Designing a nanobody against RepC

A tyrosine sits beside an aspartate on a helix of RepC, a plasmid replication protein from Rhizobium, offering a binder both an aromatic ring and a hydroxyl group. Structures and outcomes here are computed, not measured: each swap is judged by how a model rates the predicted interface.

Target sequence: MSPGVKPSKPDKPKVEPLKAFSIGVMLKACQQLADYGPGGAVGSWRDLMSAAVVVRSMLGISPSAYQDACEVMGPENAAVAVGCILERANLINSPGVYLRDLTRRAERDQFSLGPVIMALLRNNGGRLLQVV

Starting nanobody: QVKLQQSGGGLVQPGGSLRLSCAASESISSNDLMGWYRQAPGNQRELVATIFRGDITYYADSVKGRFTISRDNAKNTVYLQMNNLEPGDTAVYYCNLQITTPGGLSFKYWGQGTQVTVSS

Predicted complex (target, then binder):
Amino acid sequence: MSPGVKPSKPDKPKVEPLKAFSIGVMLKACQQLADYGPGGAVGSWRDLMSAAVVVRSMLGISPSAYQDACEVMGPENAAVAVGCILERANLINSPGVYLRDLTRRAERDQFSLGPVIMALLRNNGGRLLQVV
Amino acid sequence: QVKLQQSGGGLVQPGGSLRLSCAASESISSNDLMGWYRQAPGNQRELVATIFRGDITYYADSVKGRFTISRDNAKNTVYLQMNNLEPGDTAVYYCNLQITTPGGLSFKYWGQGTQVTVSS
């Protein structure tokens, strides 16, 4: 294989993972995030991103850390990452440092939100049974 | 399993004050998220206030400046001081504790509910 095989579309995987998960699935994984949406709910990706800005501030994640995450992984993925951090907030001593580490891993193609989302869905198994 | 025992509440006139308490049966880490939710008849349960690490707080817009969440870690207790109460604050109030274990399991614990009624 020649050296000409290079990643030609690094930005497309960010959009595709979001399309692979509906907002409803994302909210089942990141259940706390919805409470911080406009009017106390999240019904759209715009609402989810708005909730993430509130939660980012509450968790003490600096504006620059969040902006860097948005530039590297896209604003929808950055918002979901904040929601995932919220779900584990009691375990994370420095959410800002944590997000910067995720951002650096994403820059090196060593991080994807999909596995994090799937882990949260498995660990929230009682909520899957409550979809009725 | 953690039990959340609520106290306080009752009937009060508009402009009045109440203090709700919620005591946990077990020690609570300062990193654990605790909060207050409320539910009026026919409505969804809504977040009122959250406390993180004992001093970082969030309030719903409808209660900002009137309600104060606080926490006494020695007593494993969270409080909601409600001032300048309005009829729209009438609801059952629920204390909430959210814990995620190192293994990734998430648990939500709810208090039994405390009725708050604001009417003349």

Numbering runs sequentially along each chain, without an antibody scheme. Every swap is in the binder and is compared with the best design so far, initially the starting nanobody.

1. What follows from Y to I at position 58 and G to N at position 103? In CDR2, Y58 rests against target Y36, V54 and M58, while G103 in CDR3 grazes target N123. The variant is predicted to bind far worse. The model cannot place it reliably, perhaps because isoleucine covers less of that hydrophobic patch, though either swap could be responsible.

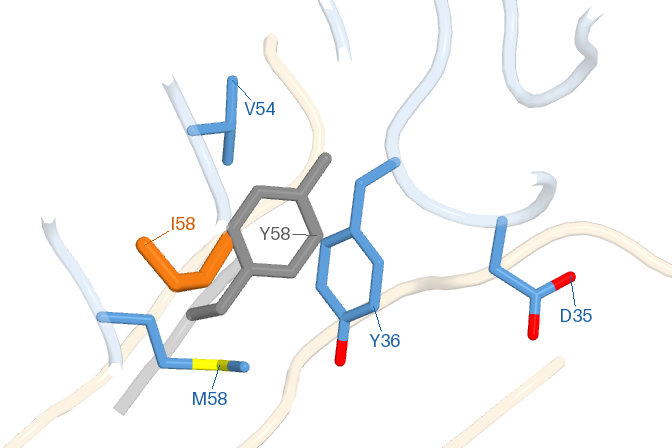
Y to I at position 58 near target Y36, V54 and M58, with the old side chain gray, the new one orange and the target blue. Only one of the repeated predictions is pictured each time, with dashes for its possible hydrogen bonds; a bond that most other predictions lack is treated as absent in the text.

2. What about G to Y at position 103 alone? The glycine only brushes target N123. This swap is predicted to be tolerated, without gain, and is set aside. Tyrosine makes equally little contact, suggesting spare room here and casting suspicion on position 58 in trial 1.

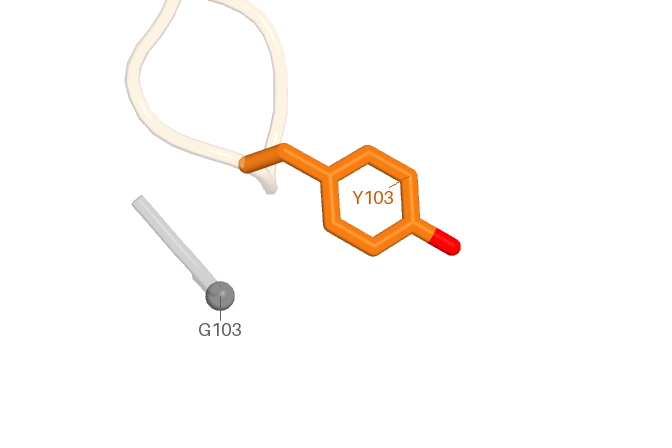
G to Y at position 103, with no target residue near enough to draw.

3. How do I to T at position 56 and Y to S at position 58 fare? Both original CDR2 residues lean on target M58, and the tyrosine also meets target Y36 and V54. The pair is predicted to impair binding severely. No dependable pose emerges; small polar side chains probably suit this greasy surface poorly.

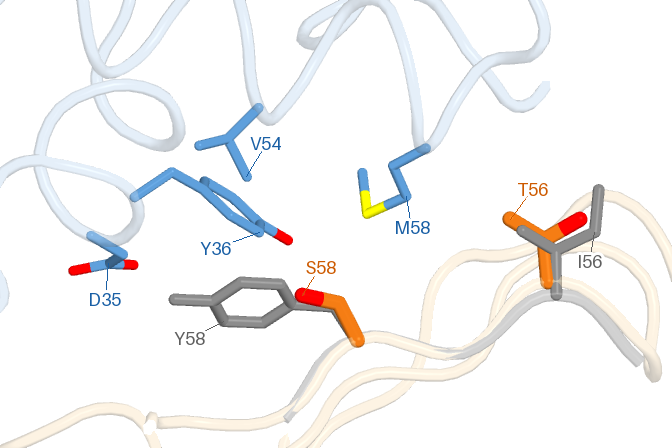
I to T at position 56 and Y to S at position 58, overlaid on the earlier pose by target Y36, V54 and M58.

4. Does S to G at position 106 matter? This CDR3 serine hydrogen-bonds to target N124. Predicted binding stays about level, and the serine is kept. Glycine gives up the bond, but binder Q98 gains one to target Y36 and binder T100 settles against target E87, which may compensate.

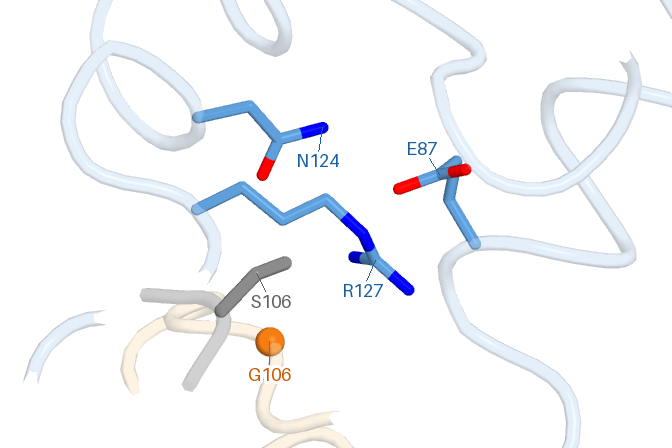
S to G at position 106, near target E87, N124 and R127.

5. What comes of Y to I at position 58, T to Q at position 100 and T to L at position 101? Y58 covers its hydrophobic patch. In CDR3, T100 touches target R88 and L91 and hydrogen-bonds with target E87 and N90, while T101 skims target L91. By the model, this variant is far less likely to bind. Its placement is uncertain, and the recurring isoleucine leaves the CDR3 swaps hard to judge.

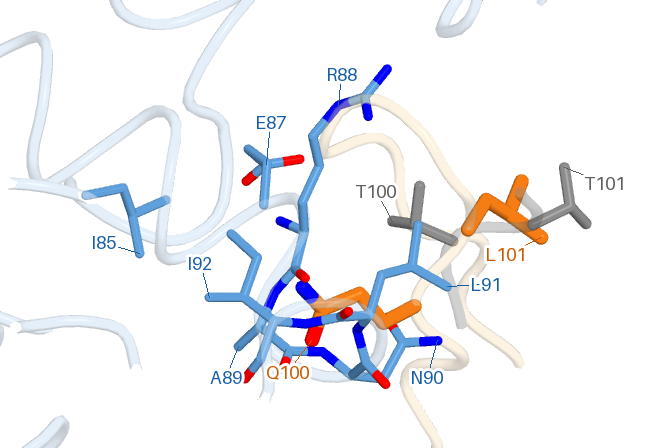
T to Q at position 100 and T to L at position 101, overlaid on the earlier pose by target E87 through I92.

6. What does D to F at position 32 do? This CDR1 aspartate hardly reaches target N90. The swap is predicted to be advantageous and is carried forward. The ring lies against N90, plausibly burying surface that a short, charged side chain could not. Binder Q98 and K108 also gain hydrogen bonds to target E87 and Q31, respectively.

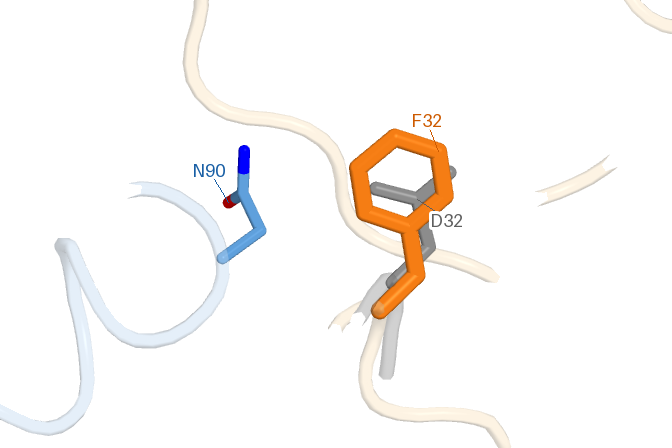
D to F at position 32, beside target N90.

7. And F to W at position 52 with K to R at position 108? F52 in CDR2 contacts target L59, and K108 in CDR3 hydrogen-bonds to target Q31. Together they are predicted to improve binding, and both stay. Tryptophan spans target L59, A89 and P95, while arginine forms a salt bridge with target D35. These gains apparently outweigh the loss of binder Q98's hydrogen bonds and T100's contact with target L91, though neither swap can be credited alone.

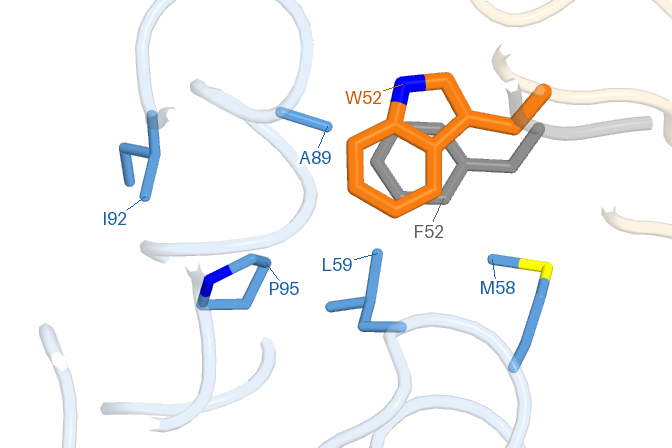
F to W at position 52, among target M58, L59, A89, I92 and P95.

8. How does the design take R to L at position 53, Y to N at position 58 and Y to E at position 109? R53 in CDR2 hydrogen-bonds to the backbone of target I92 and N93, Y58 holds its patch, and Y109 in CDR3 has no lasting contact. The set is predicted to be very damaging. The model finds no trustworthy arrangement, possibly because leucine's side chain cannot donate hydrogen bonds and asparagine offers little hydrophobic surface.

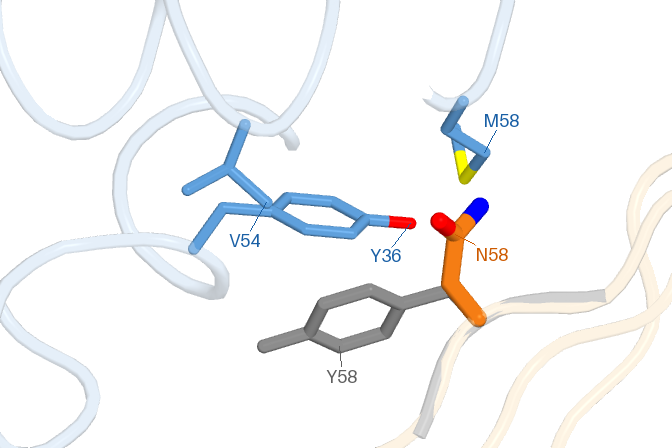
Y to N at position 58, overlaid on the earlier pose by target Y36, V54 and M58.

9. What happens with F to S at position 32 and S to L at position 106? F32 lies against target N90, and S106 bonds to target N124. The design is predicted to bind much worse. Both replacements make only glancing contact. Given trials 4 and 6, losing the ring seems costlier than losing the hydroxyl, although leucine's bulk may contribute.

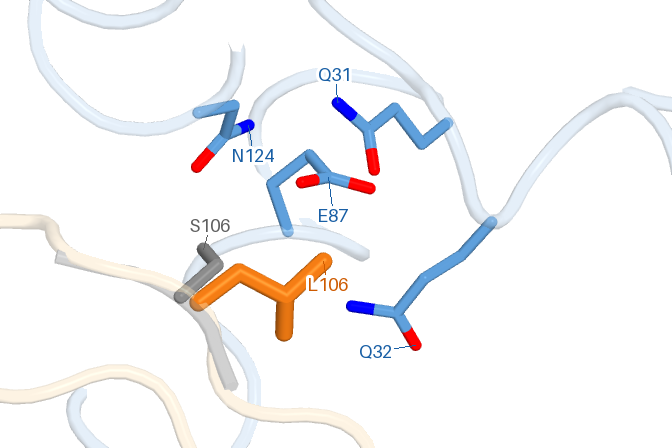
S to L at position 106, near target Q31, Q32, E87 and N124.

10. Where do Y to W at position 58 and G to T at position 104 lead? Y58 meets target Y36, V54 and M58, and the backbone of G104 in CDR3 hydrogen-bonds to target N123. The model makes binding far less likely. Tryptophan keeps the same partners, but threonine loses the backbone bond. The loop may need glycine's flexibility, or the larger ring may fit poorly.

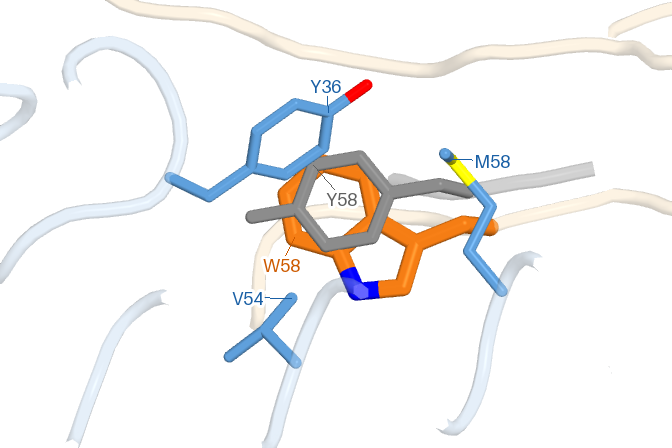
Y to W at position 58, with target Y36, V54 and M58.

11. What of L to P at position 33, T to L at position 50 and R to F at position 108? L33 in CDR1 lightly touches the target, T50 in CDR2 bonds to target Y36 and contacts target M58, and R108 pairs with target D35. These swaps are predicted to impair binding greatly. No pose is convincing: the new side chains cannot supply those polar links, and proline may distort CDR1.

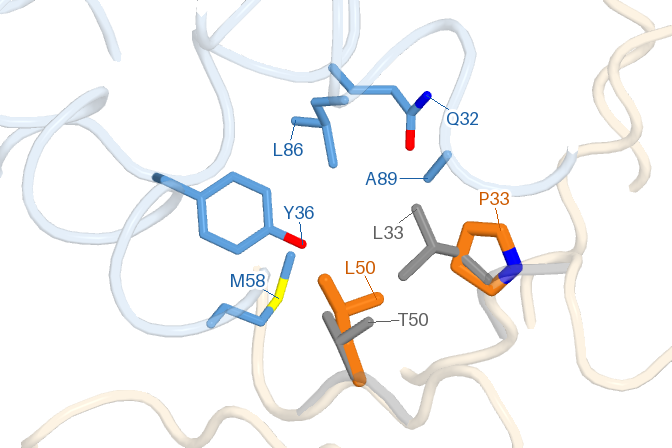
L to P at position 33 and T to L at position 50, overlaid on the earlier pose by target Q32, Y36, M58, L86 and A89.

12. What is the effect of W to A at position 52, Q to H at position 98 and L to I at position 105? W52 covers target L59, A89 and P95; in CDR3, Q98 meets target Q32 and L105 meets target N123. Far worse binding is predicted. Histidine and isoleucine keep those partners, and histidine adds a hydrogen bond, but alanine only grazes target M58. The missing ring is the likeliest cause, even though binder F32 now reaches target L59 and A89.

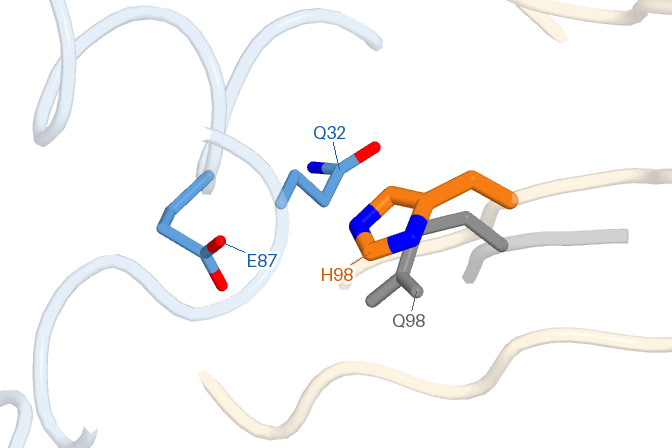
Q to H at position 98, near target Q32 and E87.

13. How about L to S at position 105 with R to K at position 108? L105 rests on target N123, and R108 pairs with target D35. This variant is less likely to bind, by the model. Serine loses steady contact, while lysine keeps the salt bridge. The pose shifts, parting binder F32 from target N90 and framework Y37 from target D35, which may explain the decline.

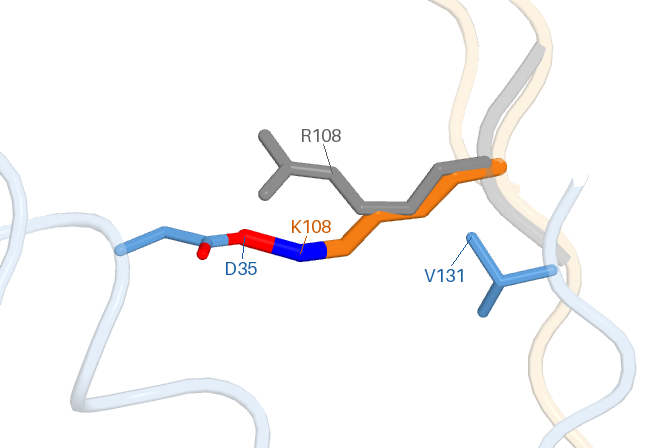
R to K at position 108 near target D35 and V131, with the old binder overlaid on the new pose.

14. What results from T to S at position 100, L to S at position 105 and S to N at position 106? T100 bonds with target E87 and N90, L105 touches target N123, and S106 bonds to target N124. The combination is predicted to bind better and becomes the best design so far. S100 keeps its bonds and nestles against target R88. N106 holds target N124 and adds a backbone-to-backbone bond with target R127, perhaps anchoring the loop. S105 again lacks steady contact, hinting that lysine was the trouble in trial 13.

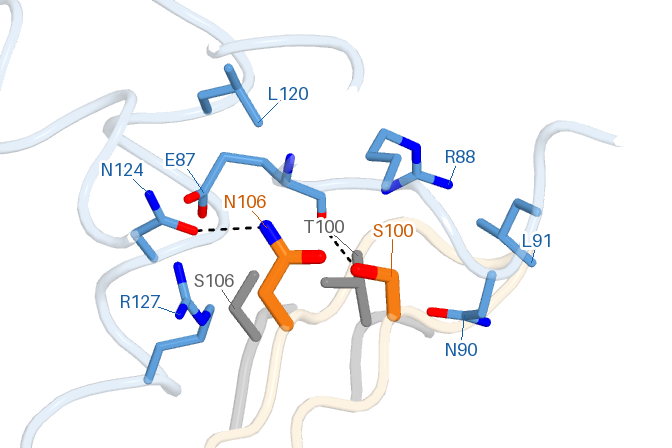
T to S at position 100 and S to N at position 106, with target E87, R88, N90, N124 and R127.

15. How do N to Y at position 31, R to A at position 53 and Y to F at position 58 turn out? N31 in CDR1 touches target N90, R53 bonds to the backbone of target I92 and N93, and Y58 covers its patch. The trio is predicted to be highly damaging. The model settles on no reliable pose. Phenylalanine preserves the ring, so arginine's lost bonds or crowding at position 31 may matter more.

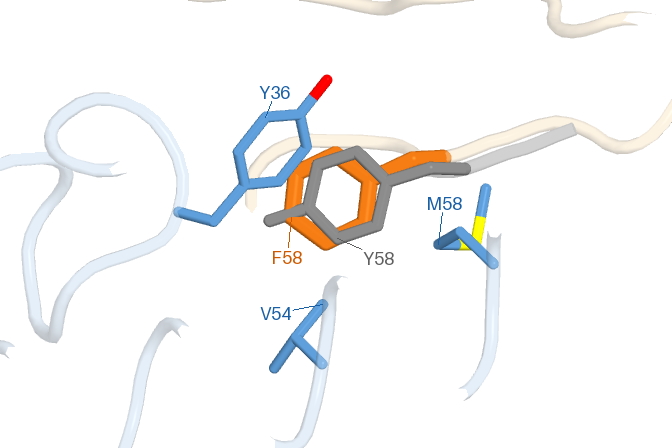
Y to F at position 58, with target Y36, V54 and M58.

The best design overall comes from trial 14 and carries the swaps of trials 6, 7 and 14. It has a confidently modelled interface and is predicted to bind far better than the start.

Final sequence: QVKLQQSGGGLVQPGGSLRLSCAASESISSNFLMGWYRQAPGNQRELVATIWRGDITYYADSVKGRFTISRDNAKNTVYLQMNNLEPGDTAVYYCNLQISTPGGSNFRYWGQGTQVTVSS

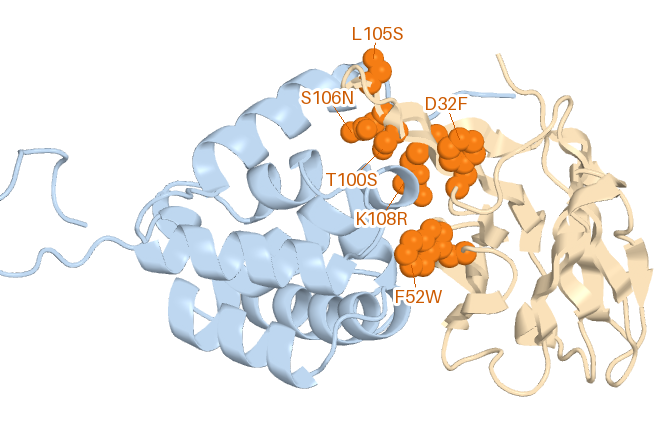
The final complex, with the target pale blue, the binder pale orange and side chains changed from the start as orange spheres.

The predictions favor aromatic cover from the binder: F32 against target N90, W52 over target L59, A89 and P95, and Y58 on target Y36, V54 and M58, with binder I56 alongside. Every variant replacing Y58 fares far worse in the model, though each carries other swaps.

Around these rings, they favor polar partners. Binder R108 and Y37 engage target D35, binder T50 bonds to target Y36, and binder R53 reaches the backbone of target I92 and N93. In CDR3, small or polar residues suit the site: S100, G104 and N106 bond with target E87, N90, N123, N124 and R127, while positions 103 and 105 seem more forgiving. The model argues against shrinking the rings or trading these polar anchors for hydrophobic side chains.